# Reading an Interface Residue by Residue: A Minibinder on an L,D-Transpeptidase

A phenylalanine one position from the end of the target chain is the landmark of this site. The target is an L,D-transpeptidase from Cutibacterium, possibly a single domain of it, and the binder is a small protein of 65 residues.

Target sequence: MTGTVICASKNQRKLWMVQNGRILITLDARYGRPSMPTQEGVNTIYWKDKNHFSTSYGSPMPYSMFFYKGQAIHYSSGFARDGWNGSSHGCINIRNMSGLKWLWDHTPTGRKIIVFK

Starting binder sequence: MVTAEDIRRLLEEEARELGEDDLESALIRVLRNDPEKAEELIEIFAELVKRDVEAFARLLGEIFR

A model of the two together, with the target as the first chain:
């Protein structure tokens, strides 16, 4: 697990996985609205649930990788449909399903994630 | 303008002051335990990634060994 970290930039609207100083993947990402912001700082992917369903928001969250309370990286059909004309409730929305599947396959629990502006 | 080298040296200094053996541990301690420095680092990371994502990635390679 050494040498690898997930990086997420709210302002750049991107998420990357970086390994040994090299960017392995770049994904478009949509973050939480200002009133429900995606948590900034360093956290750990602590739980993965491929077919997660959010009872709080009544929606599927495919390929969820949780990093902070109820916030996860997951596929969002809403992001795929609406782009940045919408936001999340704090989760990191991904619209590239194949890229997210790759990220899922390369992200064990314990992987560090840094979220910044 | 803060560079990736400036950040690396700042983290080296923090590691020495905190008694940490590596930059990853120093970064994590600052981000979790020092709100003022954490905010500064978050802003600096944001600016570096905007300016040069490859330099940012290389910096992360130095930090997360």

The landmark is target Phe116. In the starting design, binder residues Ile42, Phe45 and Val49 of helix 3 and Phe56 of helix 4 all pack on it. Around it lie target strands offering Val5, Cys7, Trp16, Val18, Ile23 and Ile114, a largely nonpolar surface. Its rim is more polar, with Glu40, Lys112 and Lys117. Structures and binding effects alike are computed, not measured: plausible, but only predictions.

Each mutant below is compared with the incumbent, the best design so far, which at first is the starting design.

## Phe116, Cys7 and the neighbouring strands

The first mutant carries L31R/F56Y. It is predicted to bind far worse than the incumbent, which stays in place. In the incumbent, Leu31 on binder helix 2 packs on target Val42, while Phe56 on helix 4 packs on target Cys7 and Phe116. Neither new side chain is placed with confidence by the model. Both changes bring polarity to nonpolar contacts, a likely reason for the loss, but the pair cannot show how much each contributes.

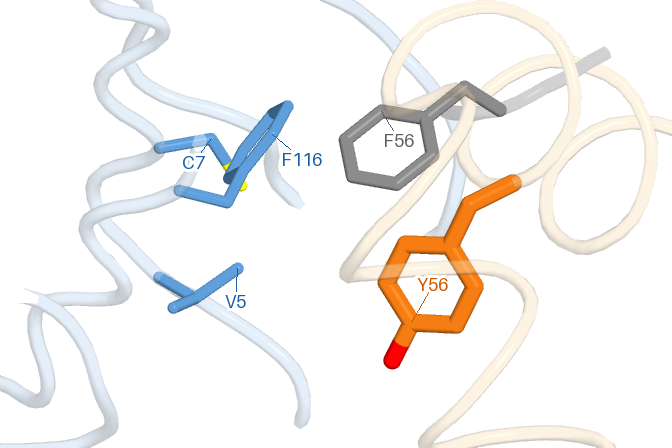
Binder change F56Y beside target Val5, Cys7 and Phe116, with the old side chain in gray, the new one in orange and the target's residues in blue. The close-ups each come from a single predicted structure, whose polar contacts are dashed; the text goes by what most predictions agree on, which may be fewer bonds.

The next mutant has one change, F56K. Predicted binding is greatly reduced, and the incumbent stands. Phe56 gives its ring to target Cys7 and Phe116; the position of Lys56 is uncertain in the model. The probable problem is a charged, non-aromatic chain where a nonpolar ring had been.

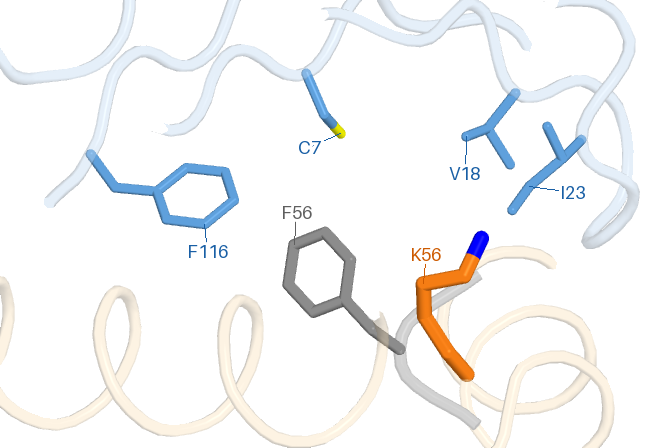
Binder change F56K, shown with target Cys7, Val18, Ile23 and Phe116.

F64H alters the loop that follows helix 4. The mutant is predicted to be strongly deleterious and is not carried forward. Phe64 packs on target Val5, Lys112 and Ile114, whereas His64 has no reliable modelled position. Histidine keeps an aromatic ring, but a more polar one, which may suit Val5 and Ile114 less well.

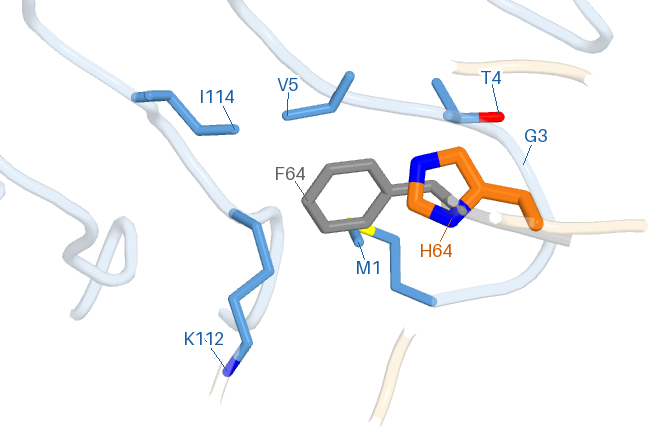
Binder change F64H, shown with target Met1, Gly3, Thr4, Val5, Lys112 and Ile114.

At the same loop position, F64L is predicted to impair binding, by a plain rather than a large margin, so the incumbent remains. Leu64 still packs on target Val5 and adds Gly3, but gives up Lys112 and Ile114. Nearby, binder Leu60 loses its packing on Val5 and Cys7, and Arg65 loses its backbone-to-backbone hydrogen bond with Gly3. Leucine is nonpolar but smaller than phenylalanine and has no ring, which may be why it covers less of this surface.

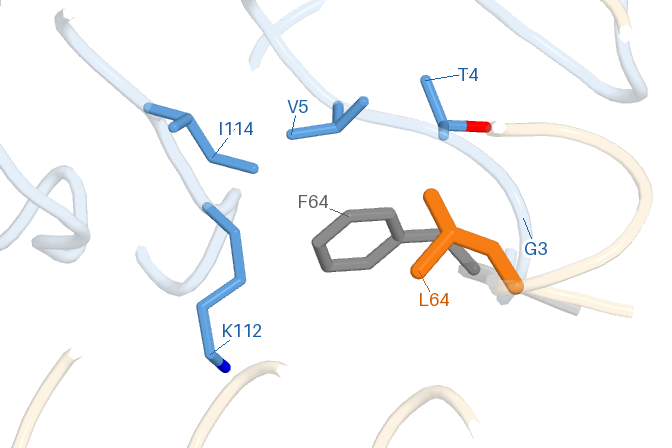
Binder change F64L, shown with target Gly3, Thr4, Val5, Lys112 and Ile114.

Back on helix 4, F56P scores far below the incumbent in the predictions, and the incumbent is kept. The aromatic packing on target Cys7 and Phe116 has no confidently modelled replacement. Besides removing the ring, proline fits poorly within a helix because its backbone nitrogen has no hydrogen to donate; either effect could contribute.

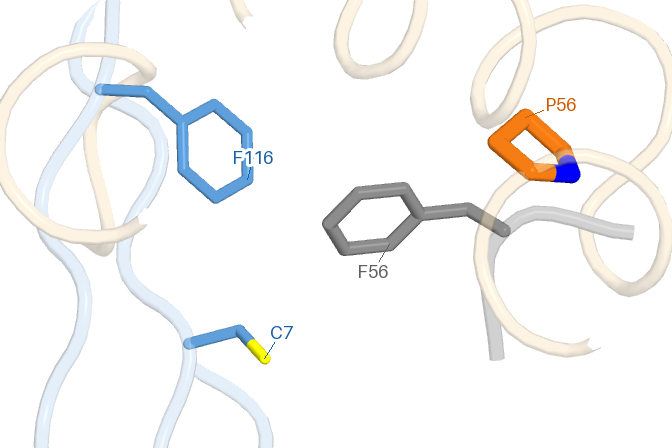
Binder change F56P, laid onto the earlier design's pose, with target Cys7 and Phe116.

L31R now appears alone. It is predicted to impair binding severely, and Leu31 stays. This change by itself is therefore enough for a large predicted loss, which leaves the share of F56Y in the first mutant unresolved. Leu31 packs on target Val42, while Arg31 is not confidently placed. A positive charge is probably a poor substitute for a nonpolar chain beside valine.

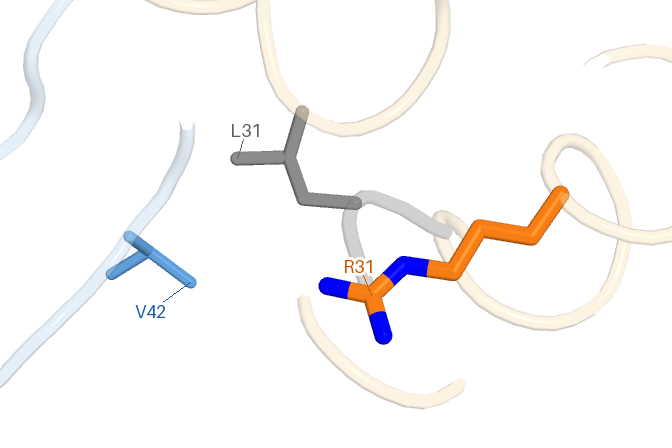
Binder change L31R, laid onto the earlier design's pose, with target Val42.

K50Q/F56V is the next mutant, and its predicted binding is far worse; neither change is kept. Lys50 on helix 3 packs on target Gln12, and Phe56 packs on Cys7 and Phe116. Both replacements lack a dependable pose. Valine is nonpolar but much smaller than phenylalanine, which may leave Phe116 less well covered, though the loss cannot be divided between the changes.

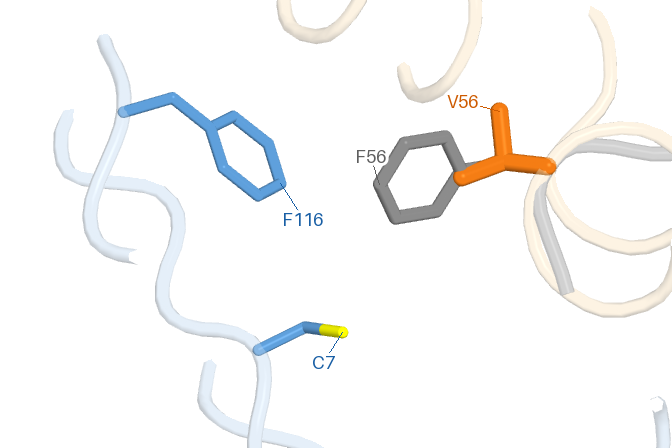
Binder change F56V, laid onto the earlier design's pose, with target Cys7 and Phe116.

With V49Y, helix 3 receives a larger side chain. The mutant is predicted to bind much worse, so the incumbent holds. Val49 packs on target Trp16 and Phe116, and the model does not settle on a position for Tyr49. The added bulk, the hydroxyl group, or both may be hard to accommodate between these aromatic residues.

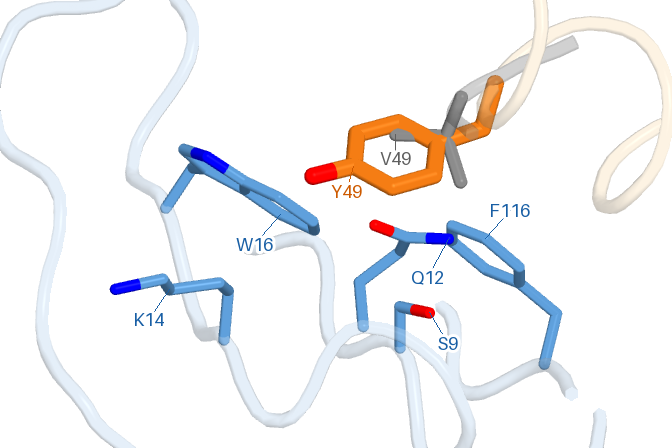
Binder change V49Y, shown with target Ser9, Gln12, Lys14, Trp16 and Phe116.

## Val42, Lys112 and the face of helix 4

E24D/R32T changes helix 2 at two places. Predicted binding falls by a large margin, and both original residues remain. Glu24 only grazes target Lys112, and Asp24 makes no steady contact. Arg32 packs on target Val42, but Thr32 scarcely reaches it. The backbone hydrogen bond between binder Arg65 and target Gly3 is also lost. Both new side chains are shorter, which fits the weaker reach, but the separate effects are unknown.

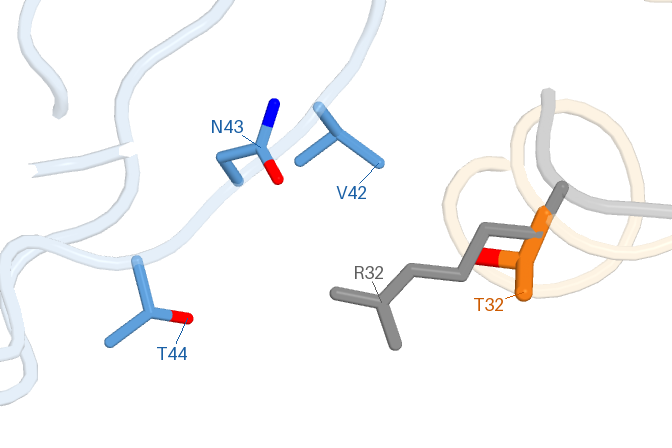
Binder change R32T, shown with target Val42, Asn43 and Thr44.

V53F enlarges a side chain on helix 4. It is predicted to be highly deleterious, and the incumbent is unchanged. Phe53 packs on target Trp16 and Ile23, just as Val53 does. Its surroundings differ, however: Lys50 loses Gln12, Ala57 loses Ile23 and Leu60 loses Val18, even as Glu24 gains a salt bridge with Lys112. The extra bulk may disturb the neighbouring packing.

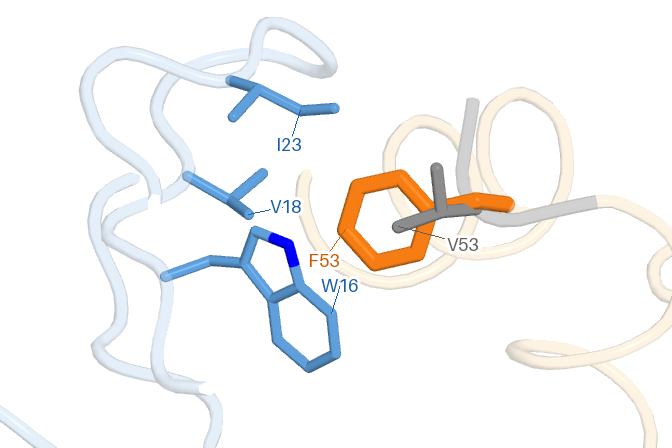
Binder change V53F, shown with target Trp16, Val18 and Ile23.

Farther along helix 4, G61A is also predicted to bind far worse, and Gly61 stays. The glycine lightly touches target Asn20 and Gly21; Ala61 packs on Asn20. Other contacts appear, including a Glu24 salt bridge with Lys112, Leu31 packing on Gly41 and Phe64 packing on Val42. Meanwhile, Leu60 loses Val18 and Phe64 loses Ile114. This mixed exchange does not explain so large a drop, although even a methyl group may be too much here.

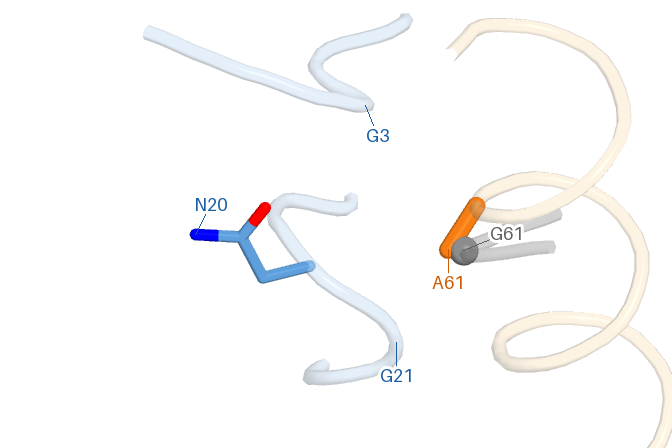
Binder change G61A, shown with target Gly3, Asn20 and Gly21.

The mutant I28V/V49Q scores far below the incumbent by prediction, and neither change is adopted. Ile28 on helix 2 packs on target Val42 and Lys112; Val49 on helix 3 packs on Trp16 and Phe116. Neither substitute has a trustworthy position. Glutamine brings polarity to an aromatic contact, a plausible liability, but the shortened side chain at position 28 may matter as well.

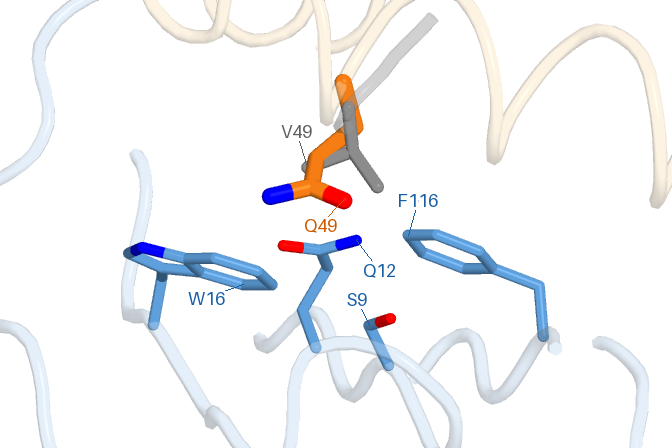
Binder change V49Q, shown with target Ser9, Gln12, Trp16 and Phe116.

I28L is tested by itself. Despite its modest appearance, it is predicted to impair binding greatly, and Ile28 is retained. Leu28 keeps the packing on target Val42 but loses that on Lys112. Leucine and isoleucine have the same atoms in a different branching pattern, so shape may matter here; the one lost contact hardly accounts for the size of the effect.

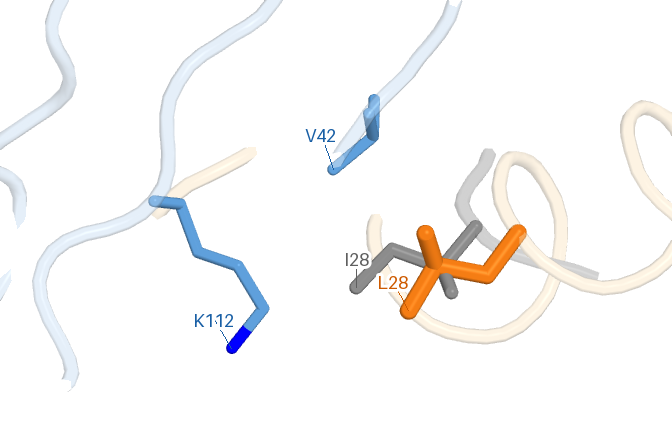
Binder change I28L, shown with target Val42 and Lys112.

L31S/F56W pairs a smaller side chain on helix 2 with a larger one on helix 4. Predicted binding is far worse, and the incumbent persists. The packing of Leu31 on target Val42, and of Phe56 on Cys7 and Phe116, gives way to side chains without confident positions. Serine is small and polar, while tryptophan is bulkier than phenylalanine; either could be at fault.

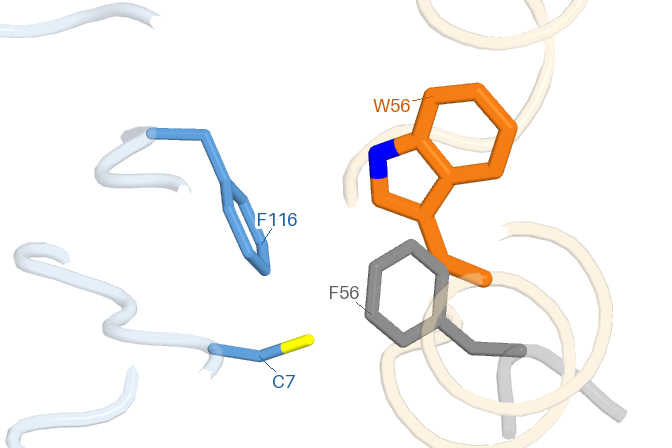
Binder change F56W, shown with target Cys7 and Phe116.

## From Glu40 to Lys117

I42K puts a charged side chain on helix 3. It is predicted to improve binding, so the mutant becomes the incumbent, now carrying Lys42. Ile42 packs on target Phe116. Lys42 keeps that contact, also packs on target Glu40 and forms a salt bridge with it. The opposite charges offer a simple explanation for the predicted gain.

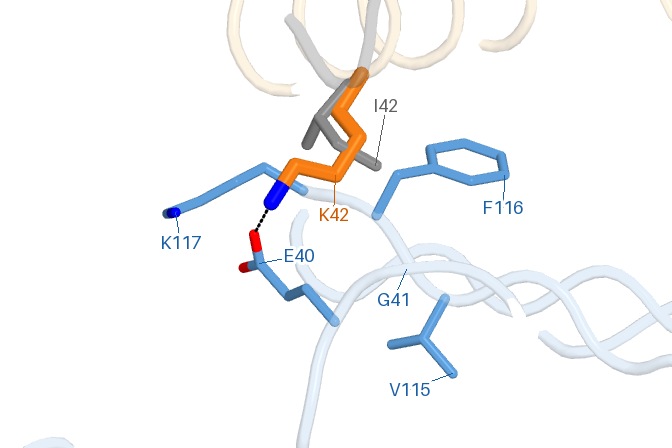
Binder change I42K, shown with target Glu40, Gly41, Val115, Phe116 and Lys117.

L31M/A46S is built on that design. This mutant is predicted to bind better still, and both changes are carried forward with Lys42. On helix 2, Met31 packs on target Gly41 where Leu31 packed on Val42. On helix 3, Ser46 keeps Ala46's packing on target Lys117 and adds hydrogen bonds to Asn11 and to the backbone of Lys117.

Elsewhere, binder Glu24 and Glu39 form salt bridges with target Lys112 and Lys117, and Leu27 packs on Val42. Arg32 loses Val42, and Phe64 loses Gly3 and Ile114. The serine's new polar contacts may contribute to the gain, but the changes are not separated.

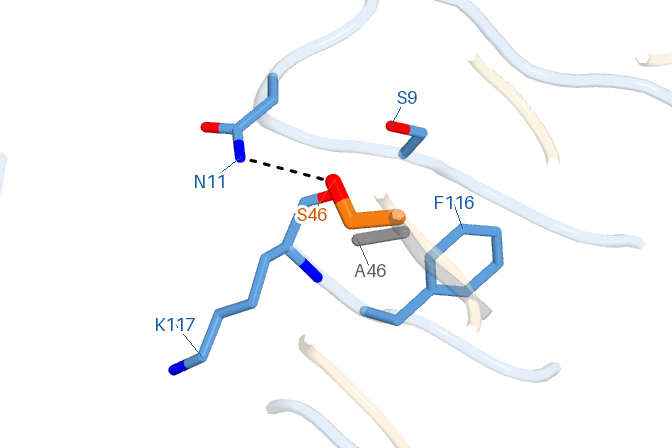
Binder change A46S, shown with target Ser9, Asn11, Phe116 and Lys117.

F45W/F64I is compared with this new incumbent. It is predicted to be deleterious, and both phenylalanines stay. On helix 3, Trp45 retains Phe45's packing on target Ile114 and Phe116. In the loop, Phe64 packs on Val5, Val42 and Lys112; Ile64 keeps Val5 and gains Gly3, but loses the others. Met31 also loses Gly41, Lys42 its packing on Lys117, and Leu60 its packing on Val5, while Glu24 now packs on Lys112. The smaller, ring-free Ile64 may cover less surface, though Trp45 could share in the loss.

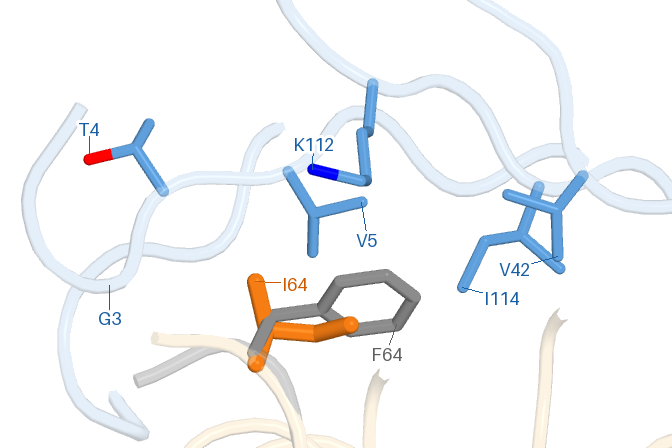
Binder change F64I, shown with target Gly3, Thr4, Val5, Val42, Lys112 and Ile114.

K42Q/F56I joins changes on helices 3 and 4. Its predicted binding is reduced, and the incumbent remains. Lys42 packs on target Glu40, Phe116 and Lys117 and has a salt bridge with Glu40, although its charge also lies near that of Lys117. Gln42 replaces the salt bridge with a hydrogen bond to Glu40, still packs on Phe116 and hydrogen-bonds to the backbone of Lys117. Ile56 loses Phe116 and only skims Cys7. Glu43 also loses Lys117, and Phe45 loses Ile114. The missing charge pair and missing ring are both reasonable suspects.

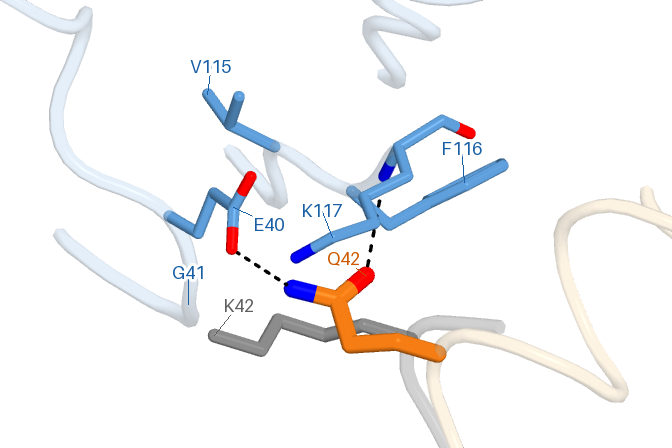
Binder change K42Q, shown with target Glu40, Gly41, Val115, Phe116 and Lys117.

The overall best design is therefore the one carrying L31M, I42K and A46S, predicted to bind far better than the start.

Final binder sequence: MVTAEDIRRLLEEEARELGEDDLESALIRVMRNDPEKAEELKEIFSELVKRDVEAFARLLGEIFR

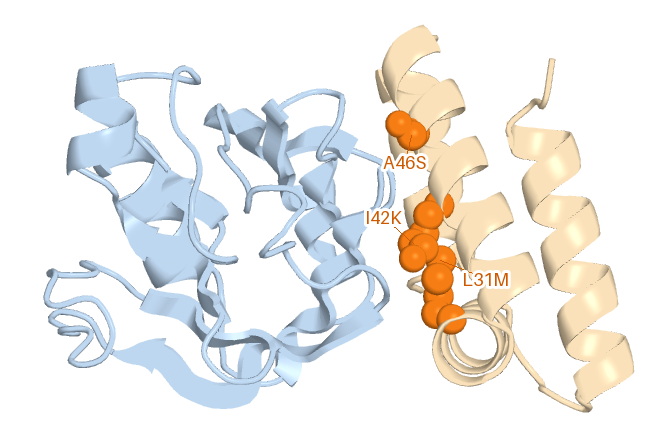
The whole final complex, with the target in pale blue, the binder in pale orange, and the changed side chains Met31, Lys42 and Ser46 as orange spheres.

## What this target wants from a binder

The predictions favor a nonpolar core with a charged and polar rim. At the core, phenylalanine at binder position 56 is the preferred partner for target Cys7 and Phe116. Lysine and proline each fare far worse alone; tyrosine, valine, tryptophan and isoleucine appear only in losing pairs, so their own effects remain open. Phenylalanine is also favored at position 64, beside Val5 and Lys112: histidine and leucine lose on their own, and isoleucine loses in a pair.

Side-chain shape and size seem to matter too. The predictions favor valine at positions 49 and 53, near target Trp16, over the larger aromatics tested. They favor isoleucine over leucine at 28, near Val42, and glycine over alanine at 61, near Asn20. At position 31, arginine is strongly disfavored, while methionine belongs to a favored pair without being proven the cause.

At the rim, charge should be matched to the target. Lysine at position 42 answers Glu40 while still packing on Phe116, and this gain is isolated. Glutamic acids at 24 and 39 pair with Lys112 and Lys117 in the final model, though Glu39 also sits near the like-charged Glu40. Serine at 46 offers hydrogen bonds to Asn11 and the Lys117 backbone, with its separate value untested.

The predictions therefore advise against placing charge at positions 31 or 56, exchanging the ring at 64 for a smaller nonpolar chain, or adding bulk at 49, 53 or 61.